Biochemist: The binder covers a surface of helices and strands on a NIPSNAP domain-containing protein.

The target is: MITCVVDYVIDPAKLPDFERFAAAWMRLVQREGGIHHGYFLPAEGASDEARALFSFESLAAYERYRTLFGVDPDFIEADKIRDESGCVVRYRRTFMRPLLPDDEEG

The starting 84-residue minibinder is: GKSLREIVAEYAKRFQVAINANDNQAVVRAHNQFHREVRRALGDDLKFIQVTEDFDAHGKSPSSIRVVVVRSTGERVVLDVRKQ

Backbone model:
Amino acid sequence: MITCVVDYVIDPAKLPDFERFAAAWMRLVQREGGIHHGYFLPAEGASDEARALFSFESLAAYERYRTLFGVDPDFIEADKIRDESGCVVRYRRTFMRPLLPDDEEG
Amino acid sequence: GKSLREIVAEYAKRFQVAINANDNQAVVRAHNQFHREVRRALGDDLKFIQVTEDFDAHGKSPSSIRVVVVRSTGERVVLDVRKQ
């Protein structure tokens, strides 16, 4: 399993737009067989930082998901929320190996 | 077979070409192939590979890629490219 960690710098005035973008993107990750661990939004402290974590069973599964960017209608619609509102200033994506509490075979 | 340094040098060039062209598909393919090549070359000597990508607001392809290959000994080999 591999986890994608996305660190966003957002426009605080556009937080509602970012929330709509996040909601759409969580559904897309789940549609493609990923596990979305959630978006984490500004609370106290920095008002322009957000983070998302989601996982796929392998890098190959992530690669298949990424081939849909700019092609799949639902991905295009989700991108339009970000692109048209300007809610995201920039972002960084890091791939990490998850160490999760219930690793034992159930 | 290729050494880890040879693999890193080859893929630094491939990543550089891909990000300069804003070619997300080429970036994804290069990552997948790089991971396979490194796992084949190191086997159990590979501890993990850490990947970081930076994106501009509307970028579909990264503006920079950093990959750190960590060996079982703790040795780190770094690939770091930035769009030009």

How do they meet?

Structural biologist: The binder's second helix lies against target L59, E63, R66 and T67. Its first strand pairs with the target strand spanning Y91 to F95, and the following loop reaches target D79, R82 and D83. Structures and outcomes alike are computed, with nothing measured in a lab.

Biochemist: In the opening round, is predicted binding gained or reduced with the binder change R29S?

Structural biologist: Neither; it's about unchanged. R29, on the second helix, only grazes target E63, so serine probably has little to lose. The start remains the incumbent, our best design so far.

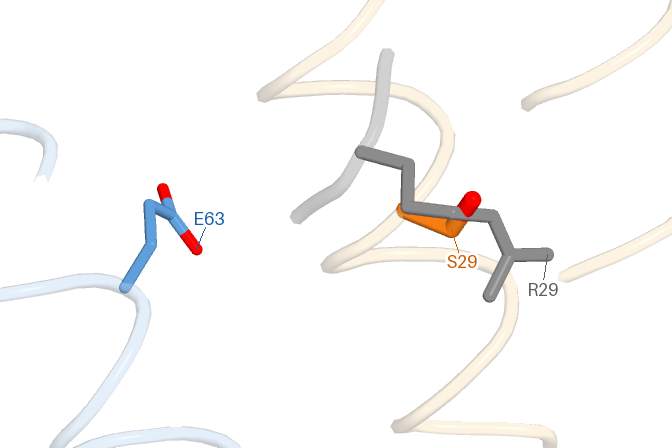
R29S near target E63, with the old side chain gray, the new one orange and target residues blue. In every panel, a dashed line is a polar contact in that particular model; the text counts only contacts that most of the models share.

Biochemist: Would A57S+K60N strengthen the modelled grip?

Structural biologist: Yes, and both loop changes carry forward. K60 forms a salt bridge with target D79 but sits near positive R82; neutral N60 hydrogen-bonds to both. S57 loses alanine's backbone bond to target V89, while binder H58 gains contacts with target R82 and V88. Relieved repulsion may help, but neither change is isolated.

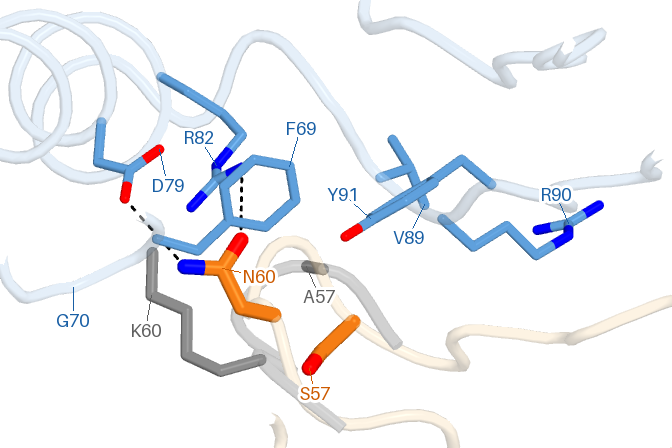
A57S+K60N with target D79, R82 and V89 to Y91.

Biochemist: Is predicted binding lower or higher after Q25E+R39F?

Structural biologist: Lower. The helix loses Q25's packing against target T67 and R39's faint touch on target L59. Binder H58 also loses its hydrogen bonds to target R82 and D83. Either change could be responsible.

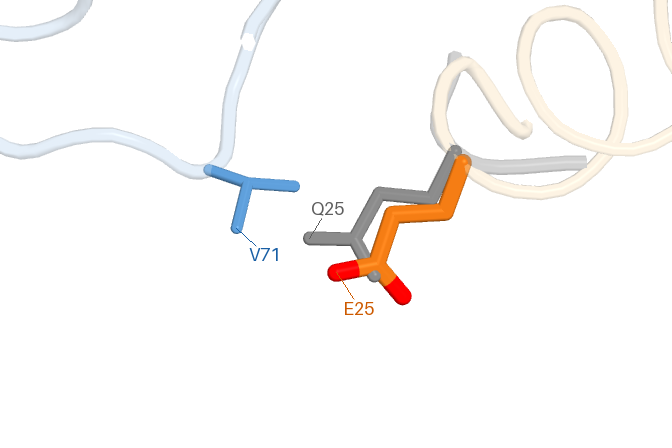
Q25E near target V71, with the old binder overlaid on the new pose.

Biochemist: If T52Y were made, would computed binding suffer?

Structural biologist: Yes. This strand position switches from target R92 to T94, and binder V51 loses its backbone bond to target F95. Binder H58 sheds contacts too. The bulky ring may disturb the strand pairing.

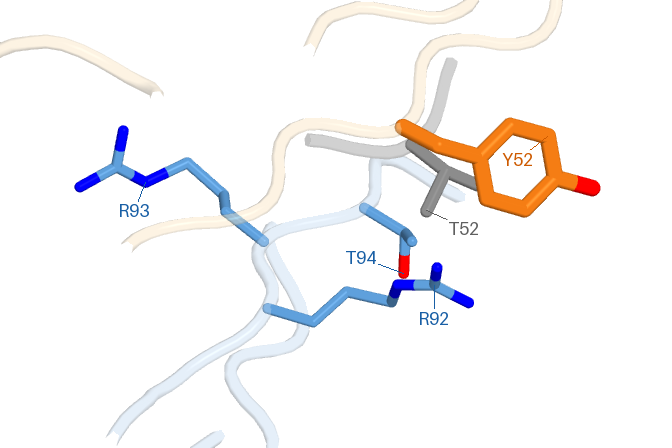
T52Y beside target R92, R93 and T94.

Biochemist: If the binder carried V27T, would predicted binding get stronger?

Structural biologist: No, it would stay about the same. This helix valine merely brushes target R66, and the similarly sized threonine makes no lasting contact.

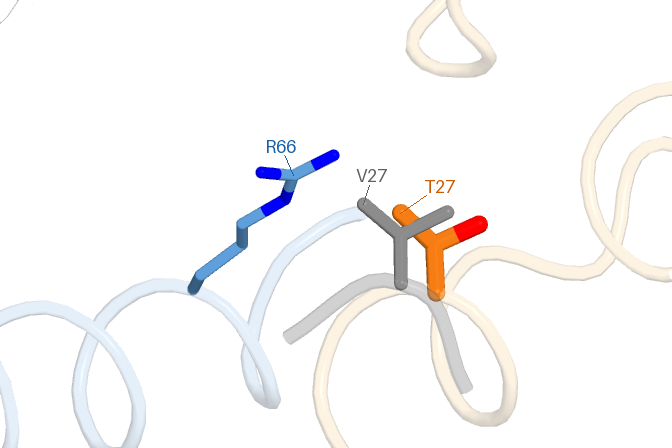
V27T near target R66.

Biochemist: Up, down, or flat: modelled binding after F55M?

Structural biologist: Flat. Methionine keeps the strand's backbone bond to target Y91 and the packing against Y91 and R93, so an aromatic ring seems unnecessary. In the binder's loop, S57 and G59 gain contacts while H58 loses some. The incumbent keeps F55.

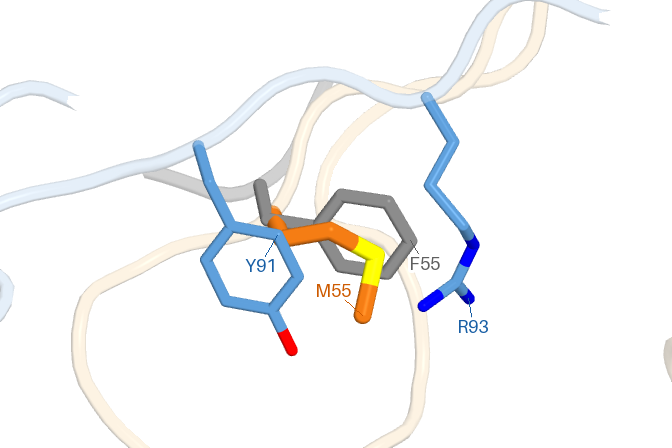
F55M against target Y91 and R93.

Biochemist: Is predicted binding gained or reduced with T52N+G59V?

Structural biologist: Greatly reduced. T52 originally rests against target R92, and G59's backbone bonds to target Y91. The variant cannot be placed reliably, so its contacts are unknown. Valine may resist a loop shape that glycine allows, but the changes aren't separated.

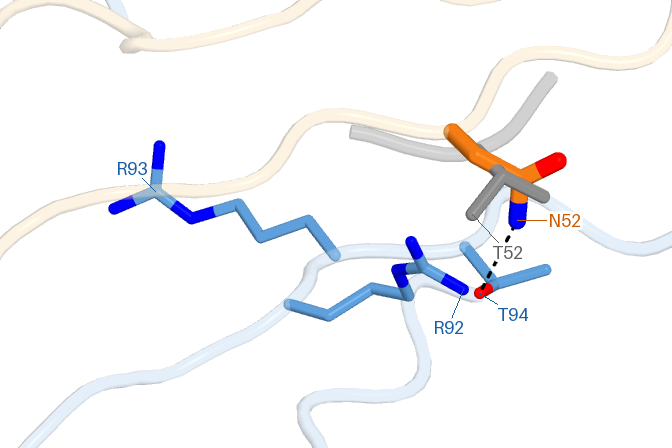
T52N with target R92, R93 and T94.

Biochemist: Would H58W+N60Y strengthen the expected grip?

Structural biologist: No, it weakens it. H58 hydrogen-bonds to target R82 and D83, whereas tryptophan hardly reaches D83. Y60 lies against target F69, G70 and D79 but lacks asparagine's hydrogen bonds. Aromatic bulk seems a poor substitute for this loop's polar contacts.

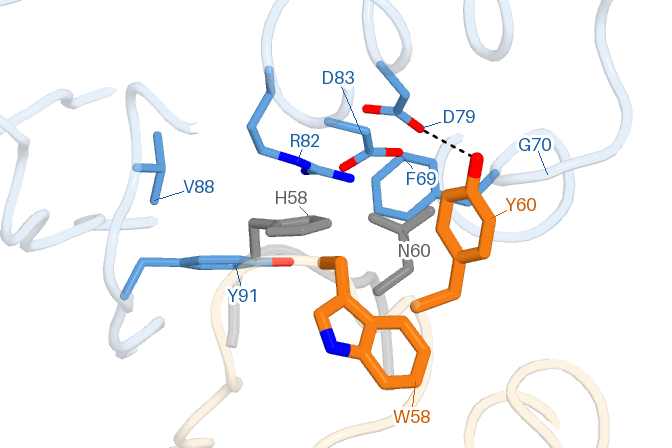
H58W+N60Y among target F69, G70, D79, R82 and D83.

Biochemist: Is computed binding lower or higher after V27I?

Structural biologist: Neither; essentially the same. Valine's glancing touch on target R66 gives way to no stable contact. As with threonine, little seems to depend on this side chain.

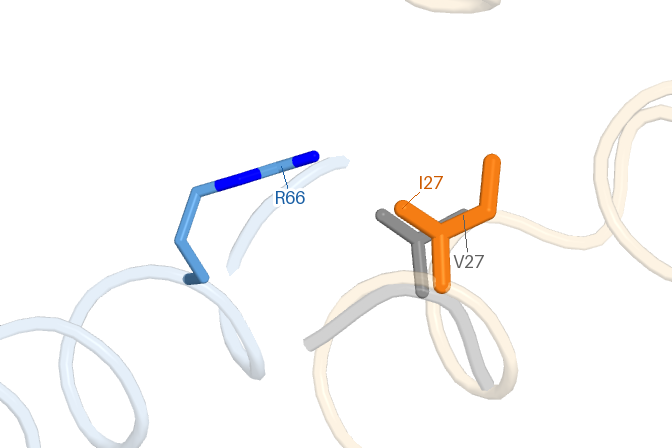
V27I near target R66.

Biochemist: If R29Y+E53I were made, would predicted binding suffer?

Structural biologist: Yes, severely, and no reliable arrangement emerges. On the binder's strand, E53 forms salt bridges with target R66 and R93, which isoleucine cannot do. Since position 29 tolerates serine, I suspect E53I, though this pair cannot establish that.

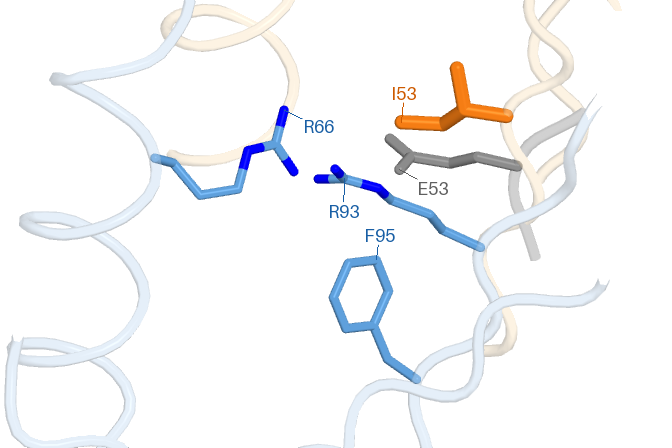
E53I, from R29Y+E53I, with target R66, R93 and F95.

Biochemist: With E53I alone, would modelled binding get stronger?

Structural biologist: No, it would weaken sharply, again without a trustworthy placement. This change is therefore sufficient, probably because it leaves those target arginines without their negative partner.

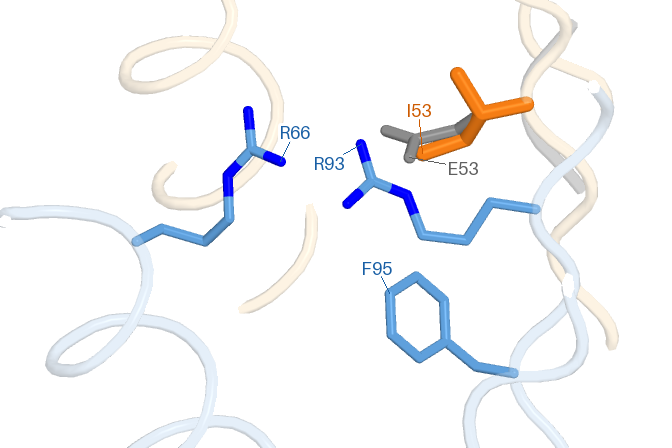
E53I alone, with target R66, R93 and F95.

Biochemist: Up, down, or flat: predicted binding after P62A?

Structural biologist: Down. Neither residue holds on to the target, yet binder H58 loses its bonds to target R82 and D83, while S57 gains one to target V89. Proline's rigidity may help shape the loop.

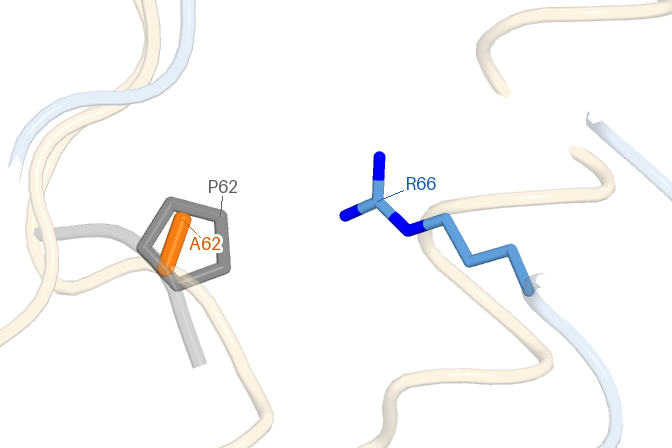
P62A with target R66.

Biochemist: Is computed binding gained or reduced with V28A?

Structural biologist: Gained, so V28A joins A57S+K60N in the incumbent. Valine touches target E63 and R66; alanine keeps only R66. However, binder V27 now meets R66 and binder H31 meets E63, suggesting that a smaller side chain lets the helix settle closer.

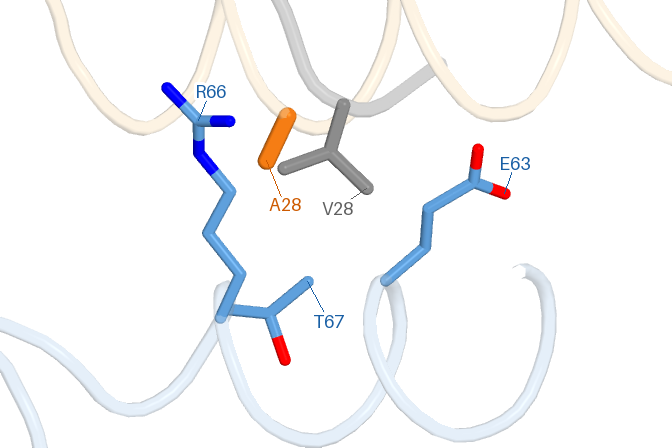
V28A facing target E63, R66 and T67.

Biochemist: Would G59N strengthen the predicted grip?

Structural biologist: No, it weakens it greatly. The loop's backbone bond to target Y91 disappears and the binder shifts. Its Q50 reaches target T94, but its H31 and H58 lose contacts. Glycine's backbone freedom probably matters here, which also fits the round containing G59V.

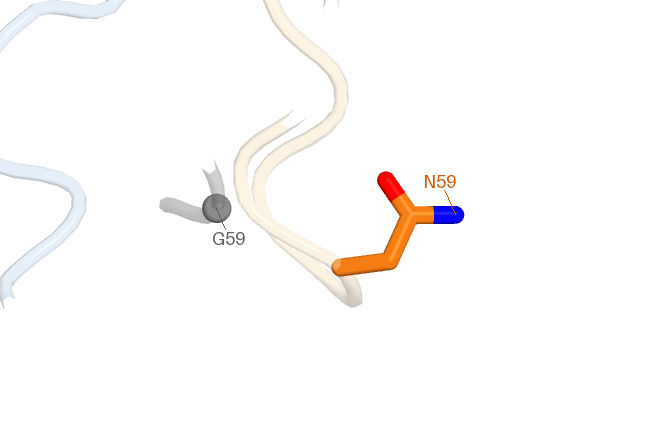
G59N, with the old binder overlaid on the new pose and no target residue near enough to draw.

Biochemist: Is modelled binding lower or higher after H31Y+I49M?

Structural biologist: Lower. Tyrosine loses histidine's packing against target E63, while strand position 49 has no persistent contact either way. That points toward H31Y without isolating it.

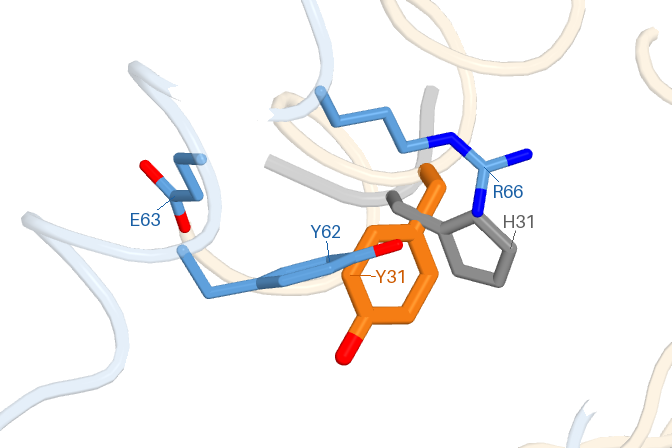
H31Y near target Y62, E63 and R66.

Biochemist: If H35D were made, would predicted binding suffer?

Structural biologist: No, it would improve, and the incumbent takes on H35D. Both side chains rest against target L59. Along the helix, binder H31 moves from target E63 to L59 and F95, and binder A28 picks up E63. The shorter aspartate forms no salt bridge, so the benefit may lie in this repacking.

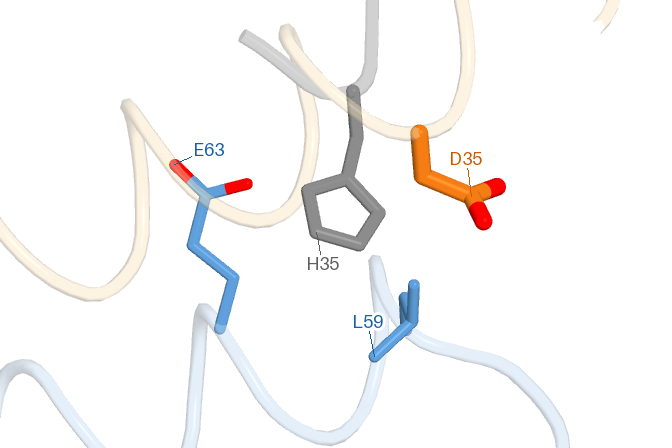
H35D beside target L59 and E63.

Biochemist: If the binder carried N24W+E53N, would computed binding get stronger?

Structural biologist: No, it would be much weaker. On the helix, W24 still touches target R66 and F69 but loses the hydrogen bond to R66. N53 keeps its backbone pairing with target R93 but loses the salt bridges and its contact with target F95. That fits a need for negative charge, though N24W may contribute.

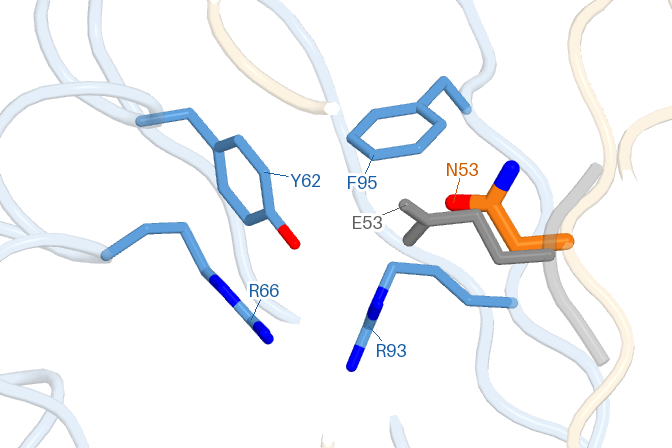
E53N among target Y62, R66, R93 and F95.

Biochemist: Up, down, or flat: expected binding after H31L?

Structural biologist: Far down. Histidine nestles against target L59 and F95, whereas leucine only skims target R66. Binder N32 and E53 also lose their packing against L59 and F95, respectively. Hydrophobicity apparently cannot replace histidine's flat, polar ring.

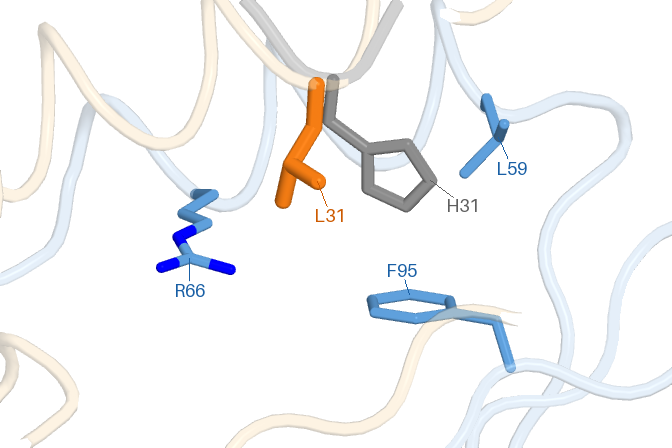
H31L with target L59, R66 and F95.

Biochemist: Is predicted binding gained or reduced with R29K+H31M?

Structural biologist: Sharply reduced. Methionine lies against target E63 instead of L59 and F95, and binder N32 loses its hydrogen bond to E63. K29 gives up only a marginal touch on E63. Given H31L and R29S, losing histidine is the likelier cause.

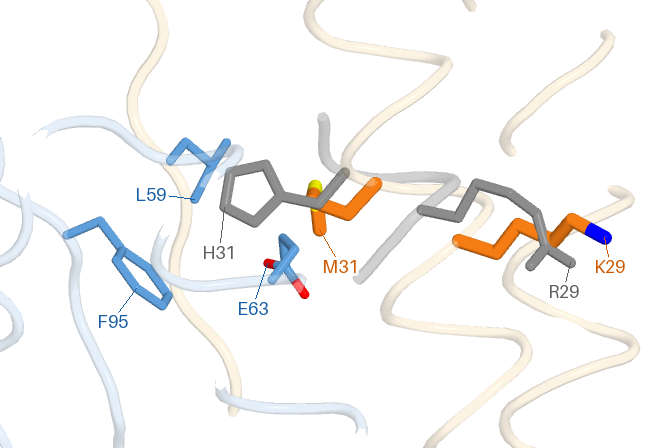
R29K+H31M with target L59, E63 and F95.

Biochemist: Which design ranks highest overall?

Structural biologist: The one carrying V28A+H35D+A57S+K60N. It has a confidently modelled interface and is predicted to bind far better than the start.

Its sequence is: GKSLREIVAEYAKRFQVAINANDNQAVARAHNQFDREVRRALGDDLKFIQVTEDFDSHGNSPSSIRVVVVRSTGERVVLDVRKQ

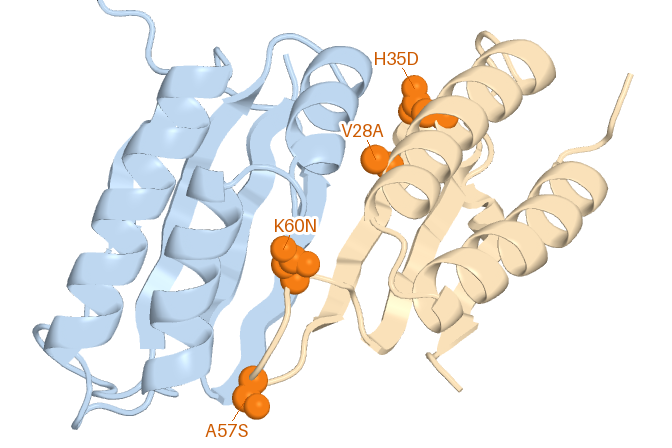
The final complex, with the target pale blue, the binder pale orange and the V28A+H35D+A57S+K60N side chains as orange spheres.

Biochemist: What does this target want from a binder?

Structural biologist: The predictions favor a strand paired with target Y91 to F95, carrying a negative E53 to meet target R66 and R93. Binder position 55 accepts phenylalanine or methionine, while 52 prefers threonine to tyrosine.

On the binder's helix, they favor H31 against target L59 and F95, a small alanine at 28 and aspartate at 35. Positions 27 and 29 tolerate the single changes tried. In its loop, they favor G59 and P62, with polar H58 and N60 facing target D79, R82 and D83, although N60's benefit appears only alongside S57.

They argue against removing the charge at 53, replacing H31 with an aliphatic side chain, giving up the loop's glycine or proline, and putting large aromatics at 58 and 60 together.